The target is a bacterial protein containing a DUF4279 domain. The site of interest is a set of beta strands and their adjoining loops, a surface that mixes aromatic, aliphatic, polar and charged side chains.

The target sequence: MGTVSETSVGLRFFGDDLNPDEITIKLGCEATIGVQKGGTWLTAKGATKIARTGSWRRHTPRLSPGDLDRQIELLLSQMSDDLGIWNDLTSRFQADIFTGLFLKDQNEGISLSPLTLVAIGSRGLKLDLDIYSSERE

The binder is a 118-residue nanobody, which starts as: QVQLQESGGGLVQPGGSLRLSCAASGSTLSDYTVGWYRQVPGKERELVATISFRDRTKFADSARGRFTISRGNAKNTVYLQMNNLKPEDTAVYYCWSVPFGFGDFATWGQGTQVTVSS

In silico complex, binder last:
Amino acid sequence: MGTVSETSVGLRFFGDDLNPDEITIKLGCEATIGVQKGGTWLTAKGATKIARTGSWRRHTPRLSPGDLDRQIELLLSQMSDDLGIWNDLTSRFQADIFTGLFLKDQNEGISLSPLTLVAIGSRGLKLDLDIYSSERE
Amino acid sequence: QVQLQESGGGLVQPGGSLRLSCAASGSTLSDYTVGWYRQVPGKERELVATISFRDRTKFADSARGRFTISRGNAKNTVYLQMNNLKPEDTAVYYCWSVPFGFGDFATWGQGTQVTVSS
């Protein structure tokens, strides 16, 4: 059995009316990056850009070997478990659990437990899977 | 938001070495693309080196063979090892980072001065 070699997990909210401070206060957790629509940032090339929508994003460390259940549980455990708060936020903003799956071999797999799936679904969160094949492609 | 702090700059003679550090506060860099730019006053920033979120490295031609970039054992640090330094390497060195999945949202450090006296 080949488990996905590495996994990365984050939580993202997006919306034109999103105020990152509201998300932080309601979830009880600081963003890794938060910006309102109209806020500025510098790109890696040094260009100034203006945010075309608001966002609140929280990142968690990459795990090797991959384990999405563990990473999602850790991420959500740092935040409110009040589903009313979650459903208010996710009804107003686009939101997802964002994952990176980094494969070493041609055939690697990963499982999500029923508890993880319920935790994602009950909060109104989309699960977004970004799958990166072996570098020998 | 993540804050980056560079360190390890200073005065060095030609042919010498310096090791620059880029440390994140309150977060790890293990899932970030991290890079180094340098800037001489009045000139545009010049890319020096990058290490991607998949640990692929790239170097400017001026740095290839003399510089290496690596992640520290601590998950919040990236190093730029600079060997065989030349007067033209004199600049302010800036660290920047972009987390996986965050598009082009870069966080920049405040810079550290490297001076190579001839």

All structures and binding effects described here are inferred by computation, not observed in experiments. Residues are numbered sequentially along each chain, not by an antibody scheme. Each step makes one or two mutations in the parent, the best design so far, and is judged against it.

## Step 1: Two aromatic replacements

What do R56->Y/F105->W, in CDR2 and CDR3, do for the nanobody? Computed binding goes down. One mutation trades a positive charge for a ring, and the other enlarges an existing ring. Neither the starting design nor this variant can be placed reliably on the target, so contacts offer no explanation.

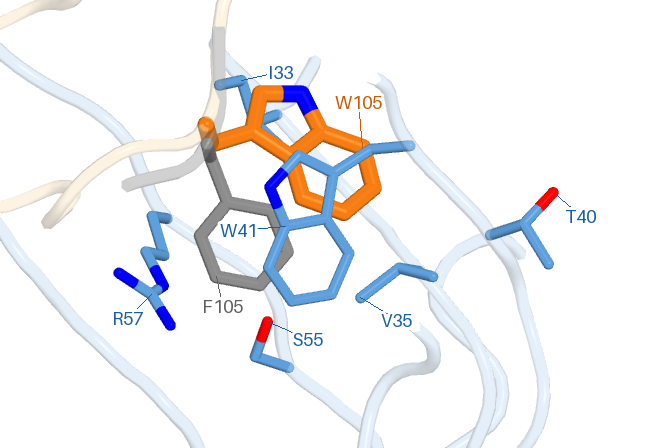
F105->W near target I33, V35, W41 and R57, with the old side chain in gray, the new one in orange and target residues in blue. Dashes in these pictures mark polar contacts in a single prediction; the discussion ignores those that don't recur across predictions.

## Step 2: Serine in CDR2

How does R56->S fare alone? It is predicted to be harmless, but no real help. A long, charged side chain becomes a short, polar one, the binding geometry stays uncertain, and the starting design remains the parent.

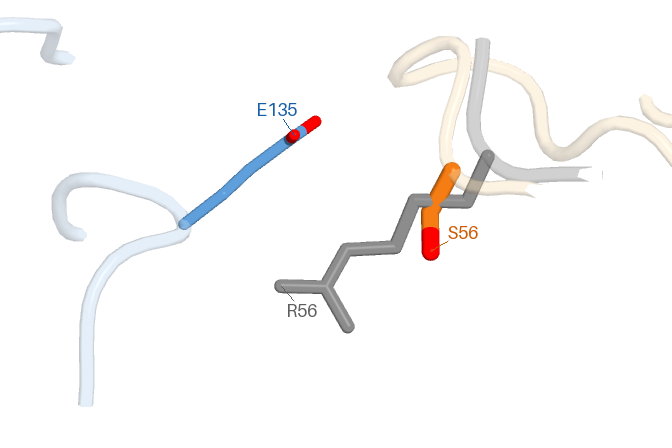
R56->S shown with target E135.

## Step 3: More bulk at 106

Does A106->L, late in CDR3, make a difference? Yes, it is computed to be unfavorable. Leucine offers more hydrophobic surface and needs more room, but without a dependable model of the complex the cause remains open.

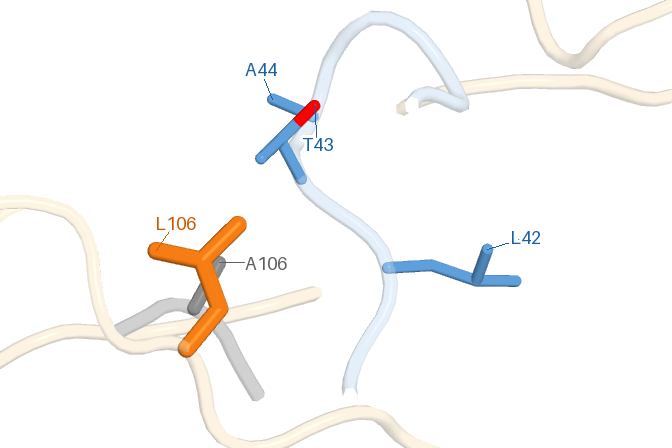
A106->L beside target L42, T43 and A44.

## Step 4: From ring to branch

What if CDR3 takes F100->I? The variant is a poorer predicted binder. Its placement is still unresolved, though both side chains are hydrophobic, which hints that the size or flatness of the ring matters.

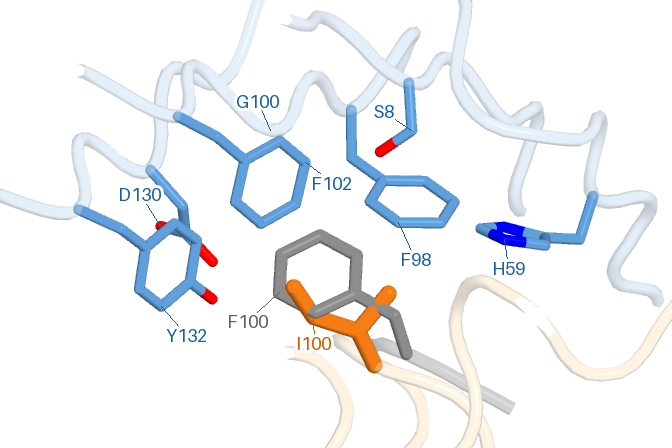
F100->I among target F98, G100, F102 and Y132.

## Step 5: A pair of serines

What comes of Y32->S/R56->S, in CDR1 and CDR2? Computed binding goes up sharply, and this design becomes the parent. The nanobody now settles into a well-defined position, where its S32 only grazes target H59 and its S56 has no consistent partner.

Since R56->S alone changes little, Y32->S appears to make the difference, although it is not tested without the other mutation. Neither serine contributes much directly. A plausible inference is that the bulky tyrosine obstructs the fit, and removing it lets neighboring residues reach the target.

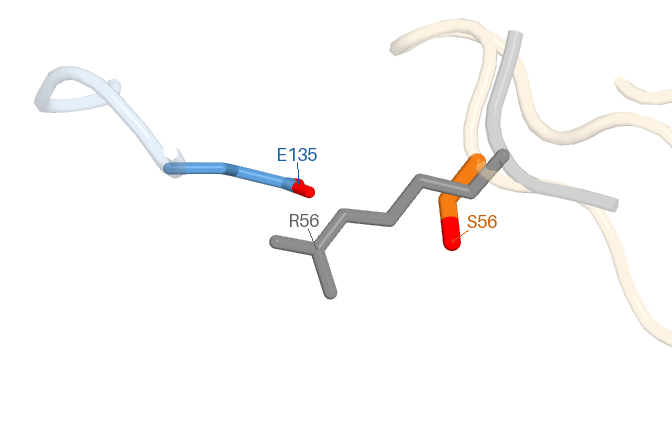
R56->S, one of the two mutations, with target E135.

## Step 6: Aspartate and methionine

How does the new parent respond to S27->D/F102->M? The modelled interaction gets weaker. In CDR1, S27 hydrogen bonds to target H59, while aspartate makes only glancing contact. In CDR3, the binder's F102 rests against target T32, I33, R57, R58, H59 and F98. Methionine keeps most of these and adds a backbone hydrogen bond to target R57, but misses T32. Either mutation could be responsible.

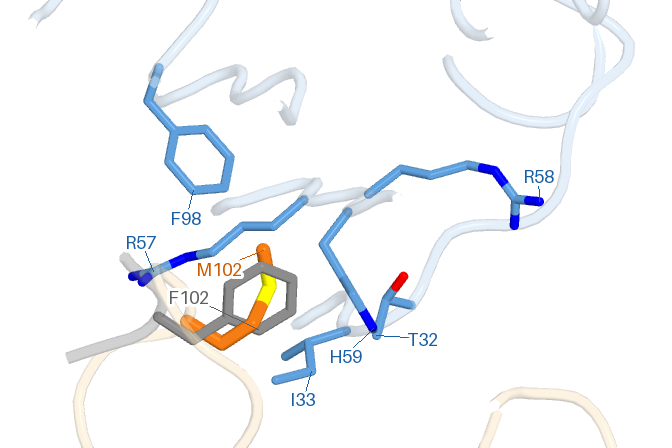
Binder F102->M among target T32, I33, R57, H59 and F98.

## Step 7: Replacing two phenylalanines

What is the effect of F53->M/F102->G in the binder? The pair is predicted to be harmful. In CDR2, methionine preserves the backbone hydrogen bond from position 53 to target R62, but loses the ring's contact with target F102 and Y132. Glycine at binder position 102 offers only a backbone bond to target R57. Giving up two patches of aromatic packing probably outweighs the small gains nearby.

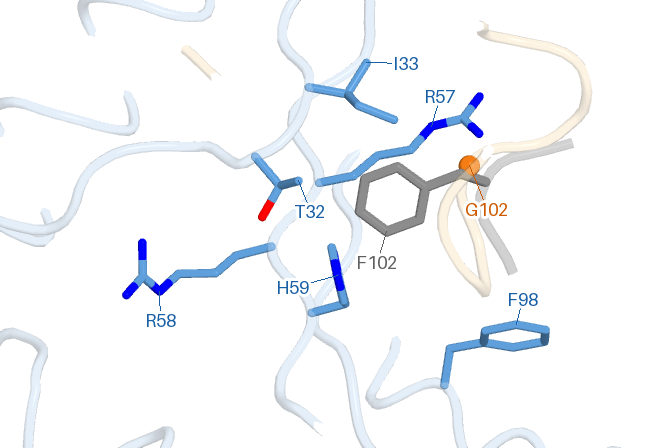
Binder F102->G with target I33, R57, R58, H59 and F98.

## Step 8: Two mutations within CDR3

Where does P99->L/F102->Y take the design? Computed binding falls. Leucine lies against target H59, as proline does. Tyrosine adds hydrogen bonds to target R57 and the backbone of R58, but no longer reaches target T32 or F98. The binder's S27 and T28 also lose their hold on target H59. New hydrogen bonds do not necessarily repay the contacts they displace.

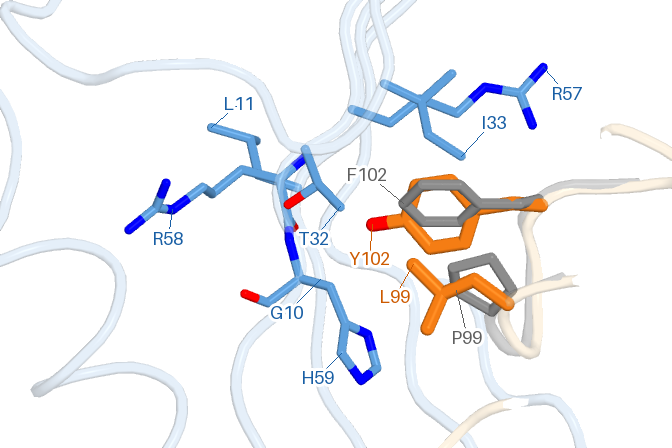
Binder P99->L/F102->Y near target I33, R57, R58 and H59.

## Step 9: Trading polarities

What happens with S27->L/F100->N? The combination is computed to be unfavorable. The binder's F100 spreads over target S8, F98, T99, G100, F102, D130 and Y132, a largely aromatic patch where the glycine presumably leaves room for a ring. The smaller, polar asparagine only skims it. Leucine at binder position 27 also drops the hydrogen bond to target H59, so the cost may be shared.

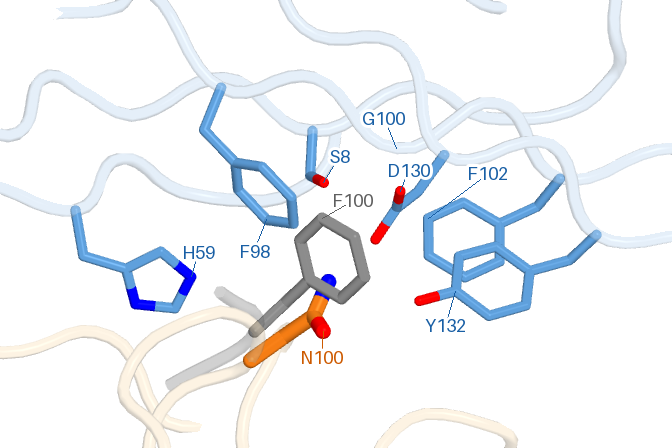
F100->N over target S8, F98, G100, F102 and Y132.

## Step 10: Leucine for aspartate

How does D31->L in CDR1 turn out? The modelled interaction gets much weaker. Aspartate sits against target H59 and hydrogen bonds to it, whereas leucine contacts target S8, R62 and F102. The binder's V2, S27 and T28 lose contacts too. Because this mutation comes alone, it suggests that the carboxylate helps seat CDR1 in a way that hydrophobic contact cannot.

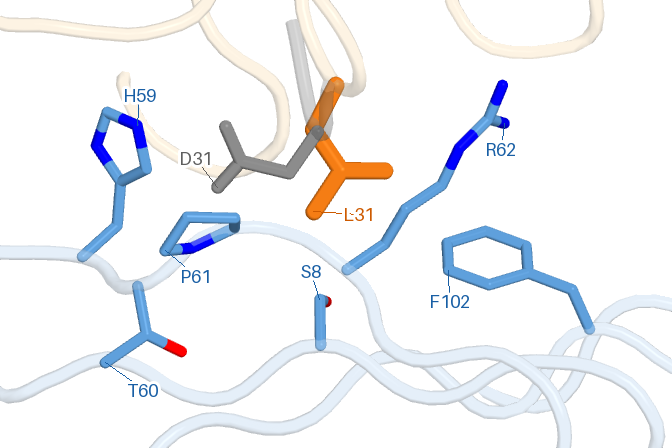
D31->L with target S8, H59, R62 and F102.

## Step 11: Tyrosine and histidine

Does the nanobody gain or lose from S27->Y/F102->H? It becomes a poorer predicted binder. Tyrosine finds no lasting partner to replace serine's bond to target H59. Histidine retains target T32, I33, R57 and H59, but not R58 or F98. Every replacement for binder F102 so far comes with a second mutation, so the case for phenylalanine is consistent but indirect.

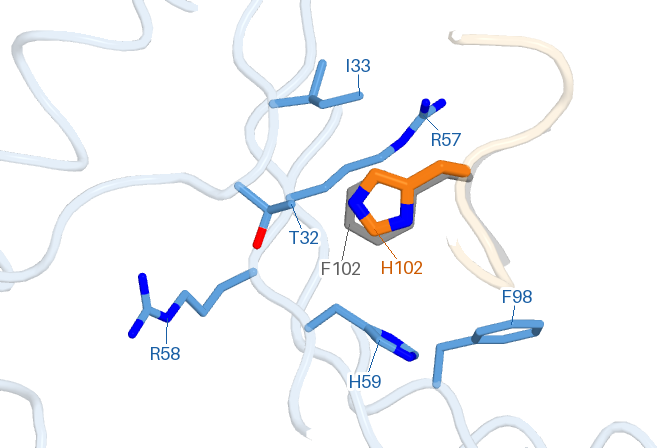
Binder F102->H among target T32, I33, R57, H59 and F98.

## Step 12: Positions 32 and 53

What follows from S32->D/F53->I? Computed binding drops steeply, and the nanobody no longer has a clear placement. Aspartate puts a charge where a small neutral residue just reaches target H59, while isoleucine removes the ring that meets target F102 and Y132. Either might unsettle the complex.

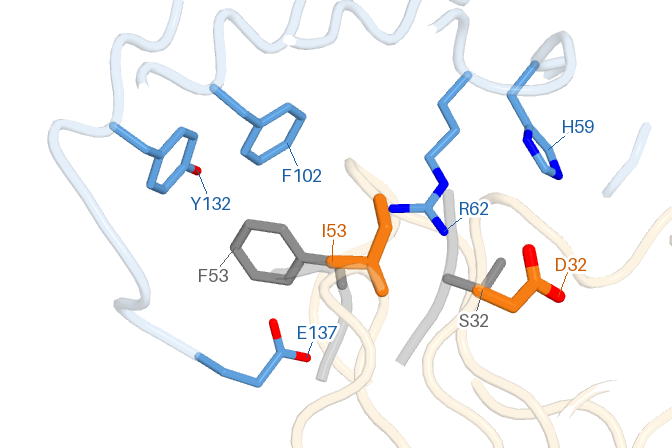
S32->D/F53->I near target H59, R62, F102 and Y132.

## Step 13: Polar residues at 99 and 106

How does CDR3 take P99->D/A106->T? The pair is predicted to be very harmful, leaving the binding geometry uncertain. In the parent, proline leans on target H59, while alanine touches target T43 and forms a backbone-to-backbone hydrogen bond with target L42. Losing proline's rigidity or crowding that backbone pairing could explain the result.

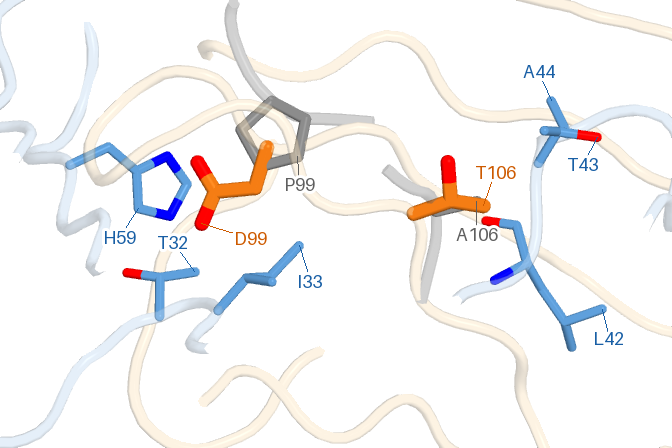
P99->D/A106->T laid onto the parent's pose, with target L42, T43, A44 and H59.

## Step 14: Tyrosine for arginine

What does R54->Y do in CDR2? It makes a far poorer predicted binder. Arginine lies along target F102 and Y132, hydrogen bonds to the backbone of target S133 and forms a salt bridge with target E135. Tyrosine holds none of these steadily. Even beside aromatic residues, a long, flexible chain with a hydrogen-bonding tip seems to fit better than this ring.

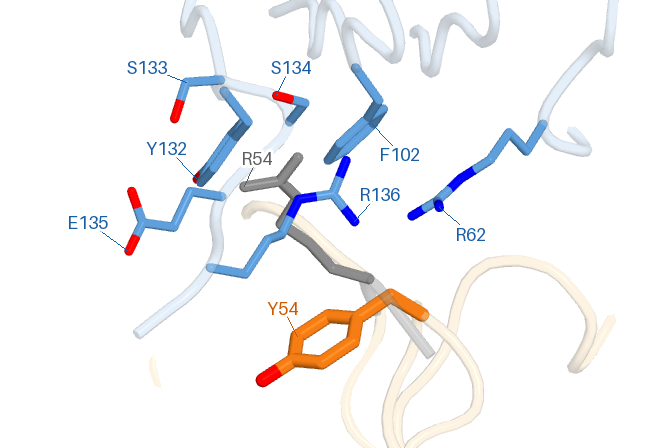
R54->Y beside target F102, Y132, S133 and E135.

## Step 15: A longer chain and a reversed charge

What is the result of S30->Q/D55->K? Computed binding goes down a long way. Lysine gains a salt bridge with target E6, but glutamine loses serine's hydrogen bonds with target R62, and the binder's S27 and T28 let go of target H59. The disruption of CDR1 may cost more than the new charge pair returns.

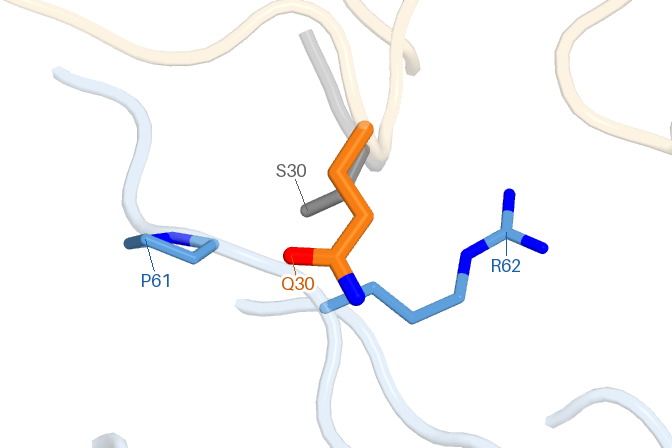
S30->Q next to target P61 and R62.

## Step 16: Arginine and asparagine

How do D31->R/P99->N affect the complex? They are computed to be strongly unfavorable, and no reliable arrangement emerges. Both original residues contact target H59. Arginine also brings a positive charge near target R62, so repulsion is one possible cause, and a looser CDR3 without proline is another.

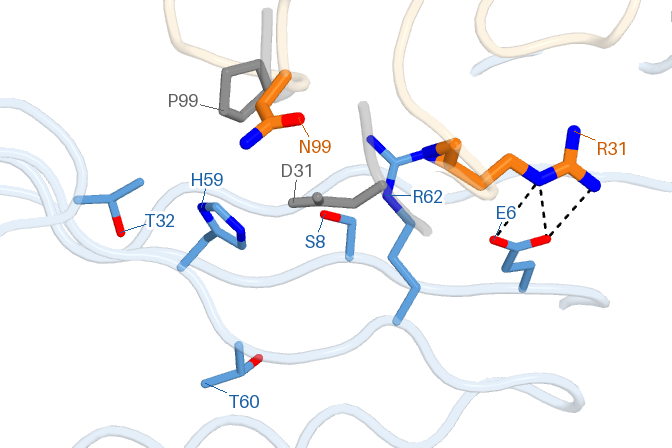
D31->R/P99->N with target E6, S8, H59 and R62.

## Step 17: One added methyl group

Does S27->T change anything? It is predicted to be helpful, and is carried into the new parent. Threonine keeps a hydroxyl and the hydrogen bond to target H59, which aspartate, leucine and tyrosine all lose here.

Nearby, binder T28 exchanges packing against target H59 for a backbone hydrogen bond, and binder D31 gains a hydrogen bond to target S8 and a salt bridge with target R62. Those D31 contacts also appear in several unfavorable variants, so they cannot explain the gain alone. The methyl group may adjust the loop while the hydroxyl keeps it attached.

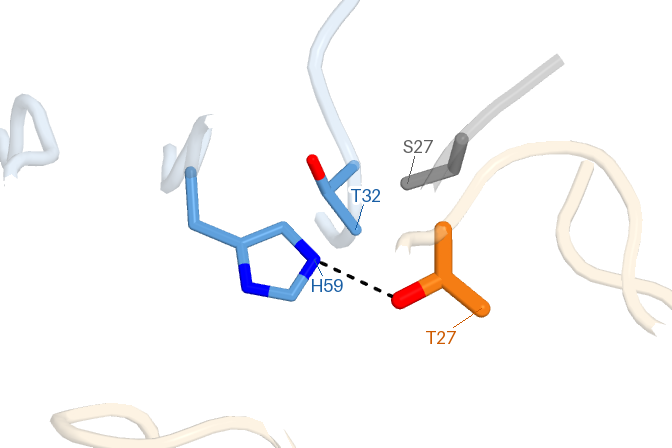
S27->T beside target T32 and H59.

## Step 18: One ring in, one ring out

What about T28->F/F105->L? The modelled interaction gets stronger, and both mutations are kept. Phenylalanine at binder position 28 preserves the backbone bond to target H59 and extends its packing from target P61 to H59 and T60. Leucine at binder position 105 still meets target I33 and W41, and trades target V35 for R57. Broader coverage by CDR1 is a plausible reason, but the two contributions are not separated.

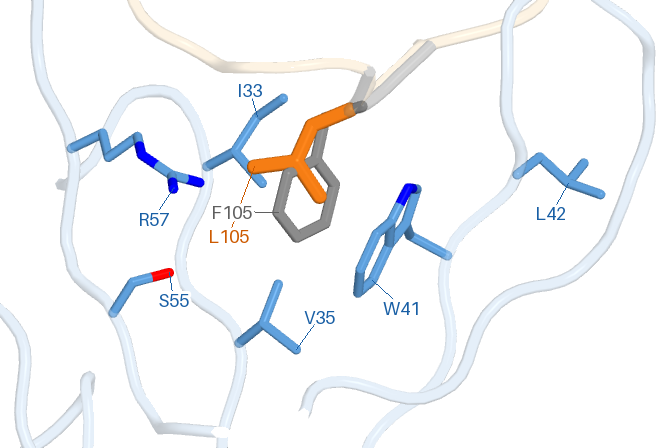
F105->L among target I33, V35, W41 and R57.

## What this target wants

The best design carries S27->T/T28->F/Y32->S/R56->S/F105->L. It is a far better predicted binder than the start, with a confidently modelled interface.

Its sequence: QVQLQESGGGLVQPGGSLRLSCAASGTFLSDSTVGWYRQVPGKERELVATISFRDSTKFADSARGRFTISRGNAKNTVYLQMNNLKPEDTAVYYCWSVPFGFGDLATWGQGTQVTVSS

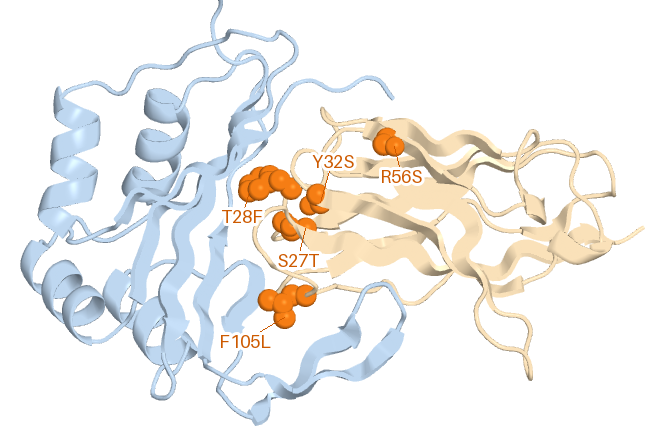
The final complex, with the target in pale blue, the binder in pale orange and side chains that differ from the start as orange spheres.

The predictions favor a CDR1 that follows the target from H59 to R62. In the binder, that means a small hydroxyl residue at 27, serine at 30, aspartate at 31 and a small neutral residue at 32, with room for a ring at 28. In CDR2, they favor F53 and R54 against target F102 and Y132, with the arginine also bonding to the target's backbone.

In CDR3, the favored arrangement places P99 against target H59, F100 over the patch around target G100, and the binder's F102 by target I33 and R57. Binder D104 pairs with target K49, a hydrophobic residue at 105 meets target I33 and W41, and a small A106 lies along the backbone of target L42.

The predictions argue against tyrosine at binder positions 32 or 54, against removing the carboxylate at 31, and against bulk at 106. On evidence mostly from paired mutations, they also discourage replacing the binder's P99 or its phenylalanines at 53, 100 and 102. Above all, they favor keeping CDR1 seated on target H59 over gaining an isolated contact elsewhere.